# Side-chain substitutions in a nanobody against a DUF7041 protein

The target is a DUF7041 domain-containing protein from Araneoidea: MPNEWDSNQISHVVVKPPPFWKHNPVLWFGRLEAQFELAKILNDTTKFNYVLSAVESDILNSVSDLVLKPPENGKYDALKKRLIKVHSESEDSNIRILL

The starting binder is this nanobody, numbered sequentially along its chain: QLQLVESGGGLVQAGGSLRLSCTASGFVIQVGWFRQGPGKEREFVASIKLATGTTYYADSVKGRFTISRDNAKNTLYLQMNSLKSEDTAVYYCATGERFSFDYYLPSSYKYWGKGTRVTVSS

Backbone model:
Amino acid sequence: MPNEWDSNQISHVVVKPPPFWKHNPVLWFGRLEAQFELAKILNDTTKFNYVLSAVESDILNSVSDLVLKPPENGKYDALKKRLIKVHSESEDSNIRILL
Amino acid sequence: QLQLVESGGGLVQAGGSLRLSCTASGFVIQVGWFRQGPGKEREFVASIKLATGTTYYADSVKGRFTISRDNAKNTLYLQMNSLKSEDTAVYYCATGERFSFDYYLPSSYKYWGKGTRVTVSS
């Protein structure tokens, strides 16, 4: 039943991303990338899938064009940049309102 | 709230074919098909990761069942060919709050349809 992901899931016990921090996505990606470095994860699609596993679908809906039709290469960087852009701008607006 | 609706179940002769549908009311990233036969636990049938179109199948259905999708209708299909009596079950489609690497586990999925019954007669 399981495919190659189940083999990789045994090795993936080392990488368990925290739930996405929409209030500080830059720091969240920094911590995720530290985990990738420690686990020696280099594959673009593997990194992309880790982000998909840590970000809830309602948040991913705001970037659904990228999620449903990712580029062939650079999927992780494209998703990272888009999530940072969308949520950093929204959080800046909310912070200004509260000030 | 996200809702999933299965349809297309019915009575079919062994060796026949049937196509199930799963229509979602909103954005989904991963869909799993599961089934529950009489007196049995819910078991994995097939799944699709919508970002890449990657599909996975239980060994018992591989080569006989195929997932496809209609992007315009936000609908997934499960084409079931060469049906056997052991395929008799209630079939469910399901999705989670996020993508799960454990696509074959029911616990990976939060939102479930009500199911559609498939009966395969000899």
């Amino acid at each position: 039943m399981p495919n190659e992901w189940d083999s990789n899931q045994i090795s993936h016990v080392v990488v368990k991303p925290p739930p996405f921090w929409k209030h500080n996505p830059v720091l969240w990606f920094g911590r995720l990338e530290a985990q990738f470095e420690l686990a020696k994860i280099l594959n673009d699609t593997t990194k992309f899938n880790y982000v998909l596993s840590a970000v809830e679908s309602d948040i991913l809906n705001s970037v659904s064009d990228l999620v449903l039709k990712p580029p062939e290469n650079g999927k992780y960087d494209a998703l990272k940049k888009r999530l940072i852009k969308v949520h950093s701008e929204s959080e800046d607006s909310n912070i200004r309102i509260l000030l | 709230q996200l809702q999933l609706v299965e349809s297309g179940g019915g009575l079919v002769q062994a060796g026949g074919s049937l196509r199930l549908s799963c229509t979602a009311s909103g954005f989904v990233i991963q869909v799993g098909w599961f089934r529950q036969g009489p007196g049995k636990e819910r078991e994995f049938v097939a799944s699709i990761k919508l970002a890449t179109g990657t599909t996975y199948y239980a060994d018992s259905v591989k080569g006989r069942f195929t997932i496809s999708r209609d992007n315009a209708k936000n609908t997934l299909y499960l084409q079931m060919n060469s049906l056997k009596s052991e395929d008799t079950a209630v079939y469910y489609c399901a999705t989670g709050e996020r993508f799960s690497f454990d696509y074959y586990l029911p616990s990976s999925y939060k939102y479930w349809g009500k199911g559609t019954r498939v009966t395969v007669s000899s």

Every structure and change in binding described here is computed rather than measured.

## 1. Tyr56→Thr and Arg98→Trp

Is Tyr56→Thr with Arg98→Trp an upgrade over the starting design for binding?

Result: No, it's a large predicted downgrade. Originally, binder Tyr56 rests on target Trp5, while binder Arg98 lies against target Ser53, Ala54 and Glu56, forming a salt bridge with the last. The candidate has no reliable placement on the target. Losing either the ring or the positive charge could be responsible, and the starting design remains the incumbent.

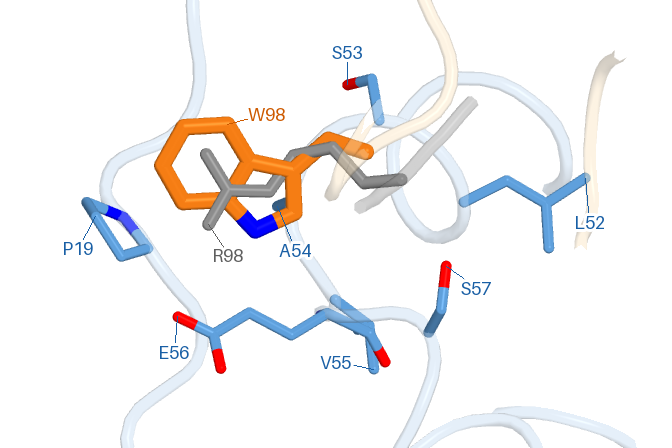
Arg98→Trp near target Ser53, Ala54 and Glu56, with the old side chain gray, the new one orange and target residues blue. Throughout, dashed lines are the polar contacts of just the one model drawn; the description keeps to bonds found in a majority of the models.

## 2. Phe99→Tyr

How would you rate Phe99→Tyr for affinity: positive, negative or null?

Result: Positive, by prediction. The residue keeps its packing and backbone hydrogen bond with target Leu52, and trades contact with target Asn49 and Ser53 for packing and a hydrogen bond with Glu4. Binder Phe101 and Asp102 also gain hydrogen bonds to target Glu4 and Asn3, respectively. The added hydroxyl may help engage the target's N-terminal loop in this design. This candidate becomes the incumbent.

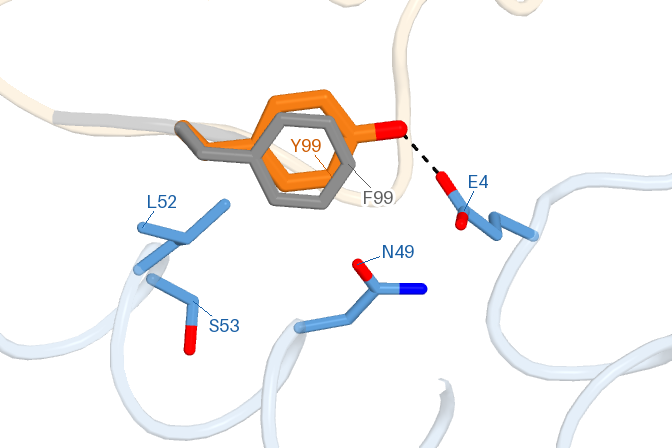
Phe99→Tyr with target Glu4, Asn49, Leu52 and Ser53.

## 3. Ala51→Ile

What is the impact of Ala51→Ile on binding strength?

Result: Predicted binding strength decreases sharply. Binder Ala51 sets its methyl group against target Phe48 and Val67. With isoleucine, no dependable complex emerges, suggesting that this hydrophobic spot lacks room for a larger, branched side chain.

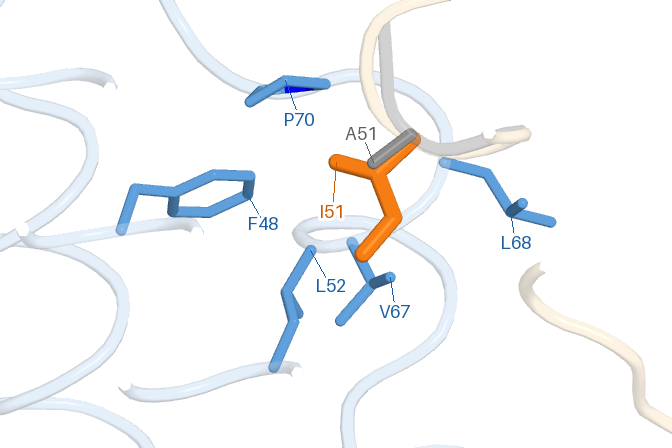
Ala51→Ile, overlaid on the earlier design's pose, beside target Phe48 and Val67.

## 4. Asp102→Ser

Say we engineer Asp102→Ser into the binder. Gain, loss, or no real change in binding?

Result: A large predicted loss. Binder Asp102 touches and hydrogen-bonds to target Asn3, whereas serine finds no lasting partner. The effect spreads: binder Phe44 loses contact with target Met1, and binder Phe101 loses its packing and backbone hydrogen bond with target Glu4. Aspartate may help organize this edge of the interface.

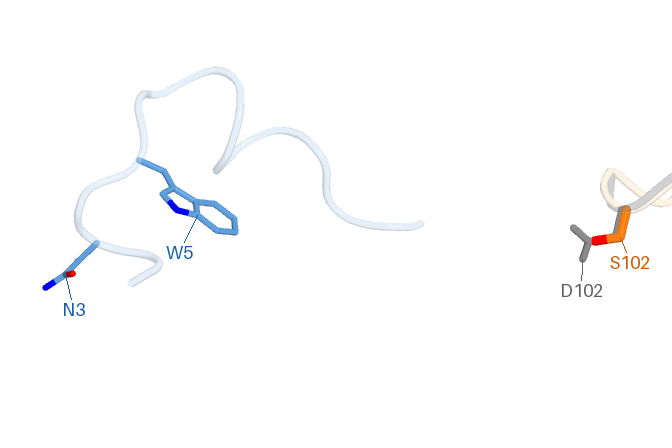
Asp102→Ser near target Asn3 and Trp5.

## 5. Ile29→Trp

If the binder carries Ile29→Trp, does its binding get stronger?

Result: No, it is expected to weaken greatly instead. Binder Ile29 makes a hydrophobic contact with target Leu52, and the tryptophan candidate cannot be placed with any certainty. Tryptophan is hydrophobic too, so the likely difficulty is fitting its broad, rigid rings into the space.

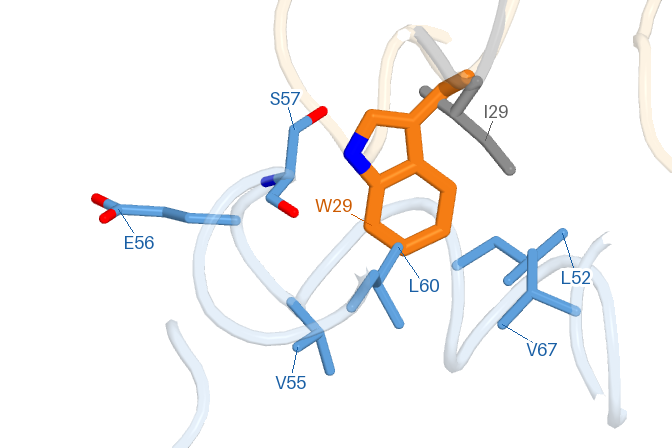
Ile29→Trp, overlaid on the earlier design's pose, near target Leu52, Leu60 and Val67.

## 6. Phe27→Leu and Arg98→Asn

Claim: the candidate with Phe27→Leu and Arg98→Asn binds about as well as the incumbent. True or false?

Result: False; it is predicted to bind far worse. Binder Phe27 covers a helical patch of target Ser57, Leu60, Asn61, Ser64, Val67 and Leu68, and binder Arg98 pairs with target Glu56. The candidate yields no convincing bound arrangement. Leucine offers less surface and asparagine cannot form a salt bridge, but we cannot separate their effects.

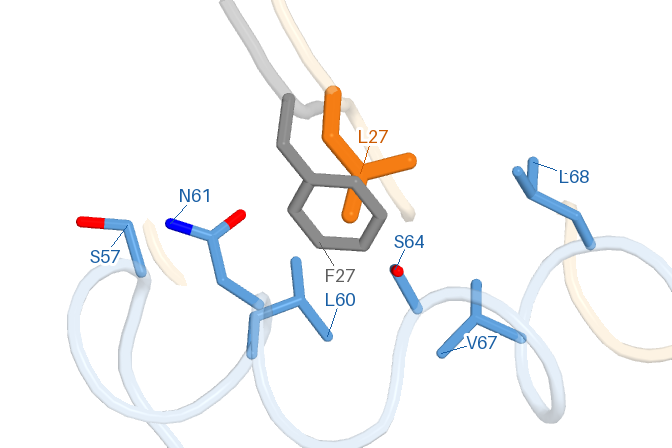
Phe27→Leu among target Ser57, Leu60, Asn61, Ser64, Val67 and Leu68.

## 7. Gly96→Tyr

Is Gly96→Tyr an upgrade over the incumbent for binding?

Result: No, the prediction is a steep downgrade. Binder Gly96 only grazes target Ser57, yet with tyrosine the binder's position becomes uncertain. Contacts alone do not explain this. Perhaps the binding loop needs glycine's small size or backbone freedom to take its shape.

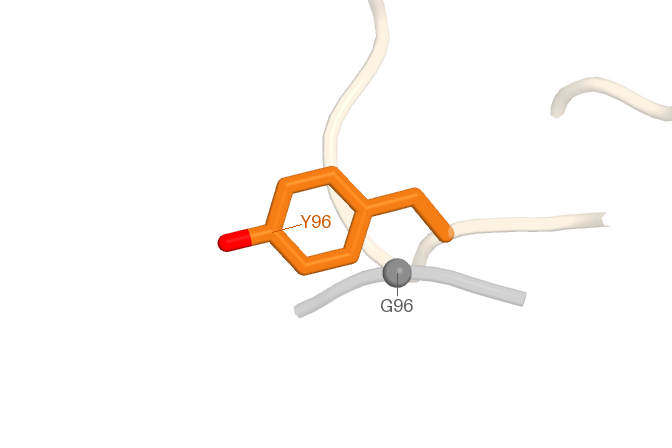
Gly96→Tyr, with no target residue close enough to be drawn.

## 8. Asp102→Glu

Would you rate Asp102→Glu as positive, negative or null for affinity?

Result: Null, as computed, so aspartate stays. Glutamate gives up the hydrogen bond to target Asn3 and merely brushes target Trp5. The backbone bond from binder Phe101 to target Glu4 also goes. Serine loses both bonds too and fares far worse, so the negative charge shared by aspartate and glutamate may matter more than either bond.

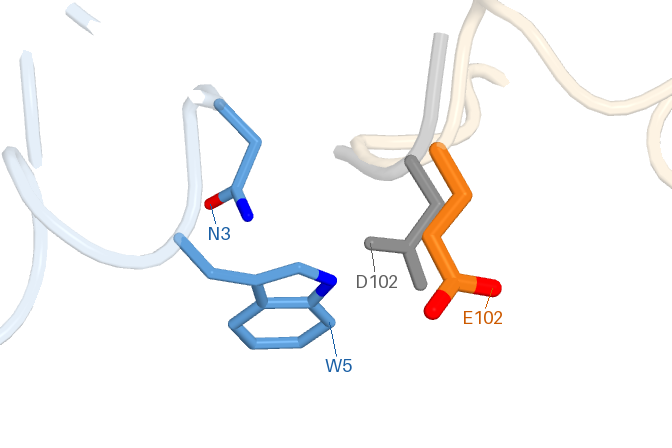
Asp102→Glu near target Asn3 and Trp5.

## 9. Phe101→Gly

What does Phe101→Gly do to binding strength?

Result: Modelled binding strength falls steeply. Binder Phe101 nestles between target Glu4 and Trp5 in the N-terminal loop and target Asn49, Tyr50 and Ser53 on a helix. With glycine, no trustworthy complex is found. Removing the ring probably empties that space and may also loosen the binder's loop.

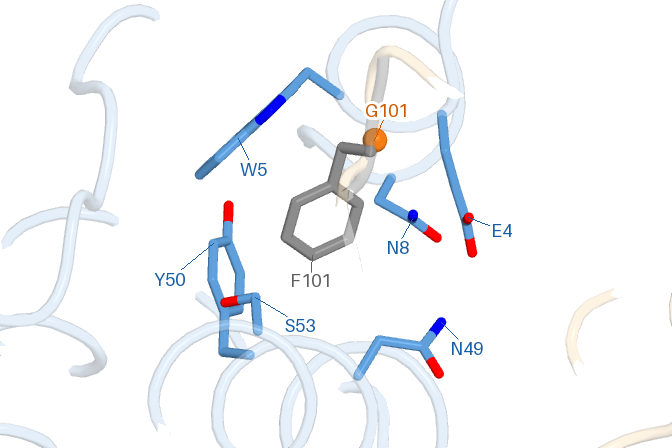
Phe101→Gly, overlaid on the earlier design's pose, with target Glu4, Trp5, Asn49, Tyr50 and Ser53.

## 10. Phe101→Tyr

Say we build in Phe101→Tyr. Gain, loss, or no real change in binding?

Result: A heavy predicted loss. Tyrosine retains the ring that meets target Trp5, Asn49, Tyr50 and Ser53, yet the candidate has no well-defined binding position. The hydroxyl may lack room, or be buried without a partner. The same exchange that helps at binder position 99 hurts just two residues away.

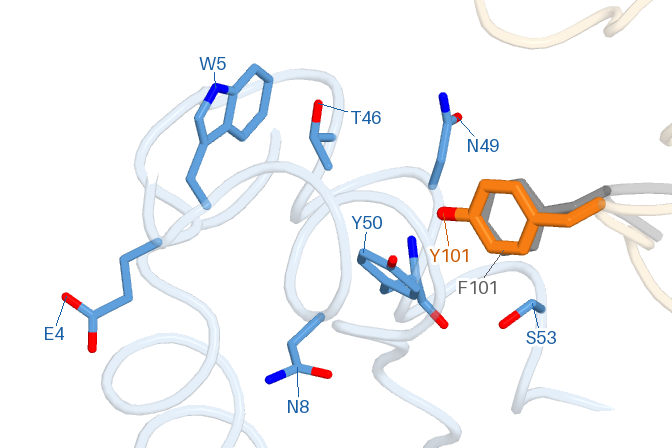
Phe101→Tyr near target Trp5, Thr46, Asn49, Tyr50 and Ser53.

## 11. Leu50→Met and Glu97→Lys

If the binder carries Leu50→Met and Glu97→Lys, does its binding get stronger?

Result: Yes, it is predicted to get stronger. Binder residue 50 only skims target Leu68 either way. Binder residue 97 keeps its backbone hydrogen bonds to target Ser57, but no longer puts a negative charge beside target Glu56. Relief of that repulsion is the likeliest explanation, as no new salt bridge appears, although neither substitution is tested alone. Both enter the incumbent.

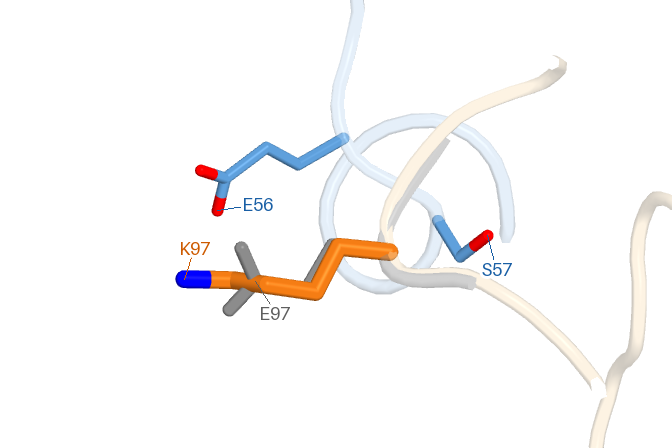
Glu97→Lys beside target Glu56 and Ser57.

## 12. Phe101→Met

Claim: the Phe101→Met candidate and the incumbent bind about equally. True or false?

Result: False; the candidate's computed binding is far worse. In the current incumbent, Phe101 presses against target Asn49, Tyr50 and Ser53. Methionine holds no consistent contact, and a new one between binder Ile29 and target Ser57 does not compensate. A flexible hydrophobic chain apparently cannot replace the flat ring.

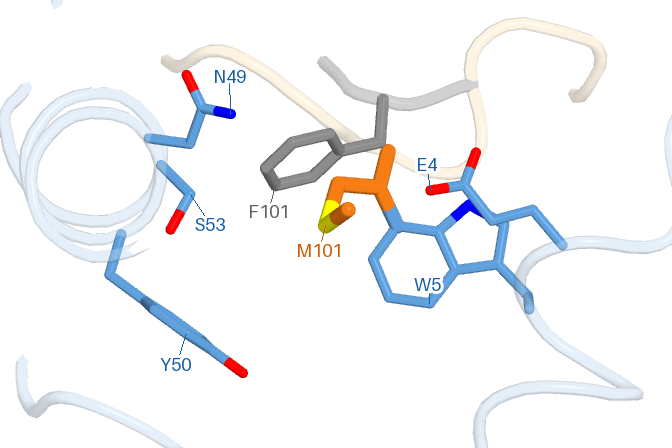
Phe101→Met with target Asn49, Tyr50 and Ser53.

## 13. Lys49→Gln

Is Lys49→Gln an upgrade over the incumbent for binding?

Result: Yes, it's a predicted upgrade. Binder Lys49 hardly reaches target Asn49, whereas glutamine hydrogen-bonds to it, and binder Tyr99 gains contact with target Ser53. An amide can both donate and accept hydrogen bonds, which plausibly suits an asparagine partner. Gln49 joins the incumbent.

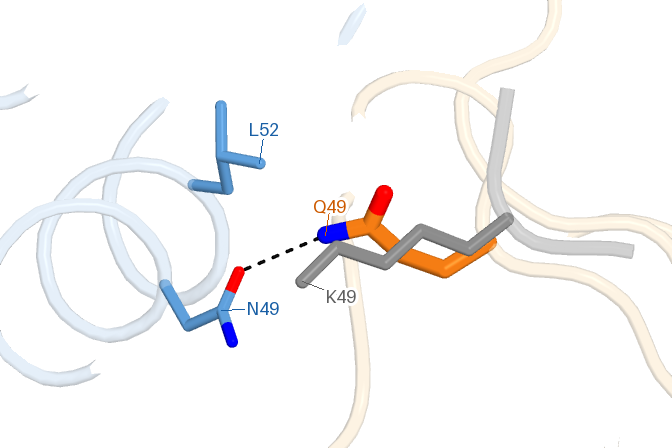
Lys49→Gln near target Asn49 and Leu52.

## 14. Arg98→Tyr and Phe101→Val

How would you rate Arg98→Tyr with Phe101→Val for affinity: positive, negative or null?

Result: Strongly negative, by prediction. Binder Tyr98 still lies along target Ser53 through Glu56, with a hydrogen bond replacing the salt bridge, and binder Lys97 now forms its own salt bridge to target Glu56. Binder Val101, however, loses the ring's hold on target Asn49, Tyr50 and Ser53. The other substitutions at 101 make valine the main suspect, though the tyrosine may contribute.

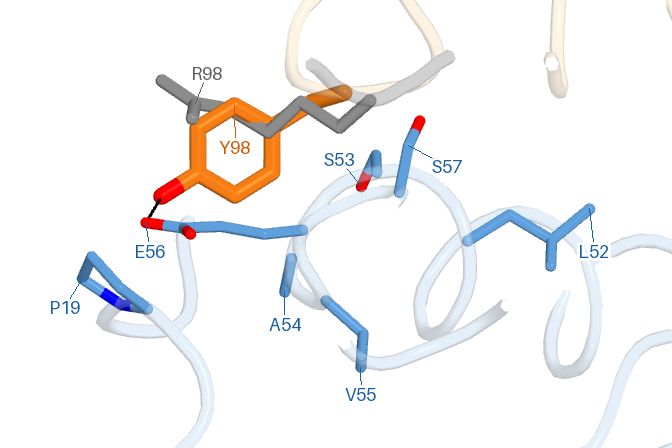
Arg98→Tyr alongside target Ser53, Ala54, Val55 and Glu56.

## 15. Tyr99→Phe and Tyr104→Glu

What is the impact of Tyr99→Phe with Tyr104→Glu on binding strength?

Result: Predicted binding strength is essentially unaffected, and neither substitution is kept. Binder Phe99 preserves the contacts with target Leu52 and Ser53, including the backbone bond, and adds target Asn49. Binder Glu104 loses tyrosine's contact with target Pro2. The incumbent's Tyr99 no longer bonds to target Glu4, which may make its hydroxyl dispensable here, although the two substitutions could also offset each other.

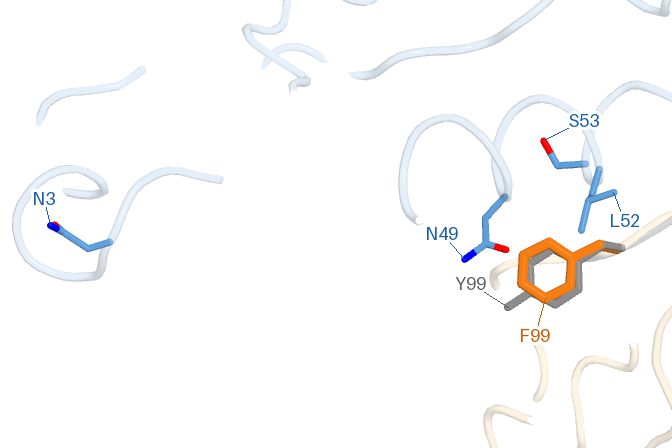
Tyr99→Phe with target Asn3, Asn49, Leu52 and Ser53.

## 16. Tyr103→Gly

Say we introduce Tyr103→Gly. Gain, loss, or no real change in binding?

Result: No real change is predicted, so the incumbent stands. Binder Tyr103 makes only glancing contact with target Met1, Pro2 and Asn3. Glycine just brushes target Trp5, while binder Tyr104 picks up target Met1. The ring at 103 seems to contribute little.

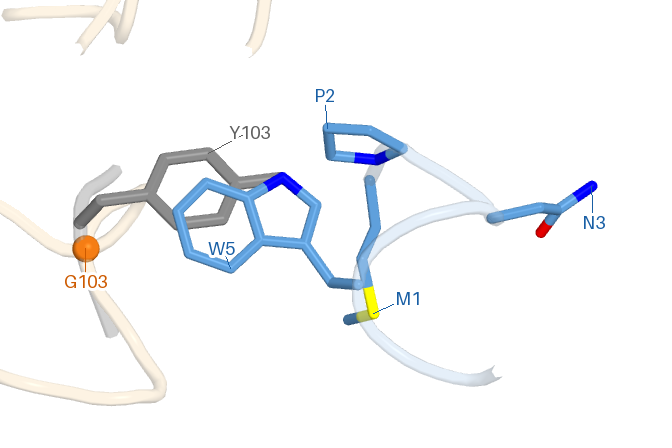
Tyr103→Gly near target Met1, Pro2, Asn3 and Trp5.

## What this target wants from a binder

The best design carries Lys49→Gln, Leu50→Met, Glu97→Lys and Phe99→Tyr. Its interface is modelled with confidence, and it is predicted to bind far better than the starting nanobody.

Its sequence is: QLQLVESGGGLVQAGGSLRLSCTASGFVIQVGWFRQGPGKEREFVASIQMATGTTYYADSVKGRFTISRDNAKNTLYLQMNSLKSEDTAVYYCATGKRYSFDYYLPSSYKYWGKGTRVTVSS

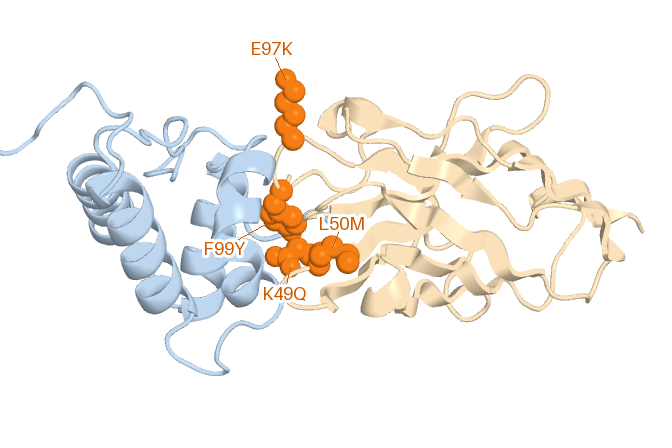
The final complex, with the target pale blue, the binder pale orange and the side chains that differ from the start as orange spheres.

The predictions favor closely fitted hydrophobic side chains against the target's helices. Binder position 101 wants phenylalanine, and position 99 accepts tyrosine or phenylalanine, with its backbone bonded to target Leu52. Binder Ile29 and Ala51 suit the surface around target Leu52, Phe48 and Val67. Binder Phe27 and Arg98 make broad contacts and look worth keeping, although neither is changed alone.

Among polar binder residues, the predictions favor glutamine at 49 facing target Asn49, an acidic side chain at 102, and lysine rather than glutamate at 97 near target Glu56, a preference seen only together with binder Met50. Binder positions 103 and 104 appear more forgiving. The changes to avoid are added bulk at 29, 51 or 96, serine at 102, and replacing Phe101, even with something as similar as tyrosine.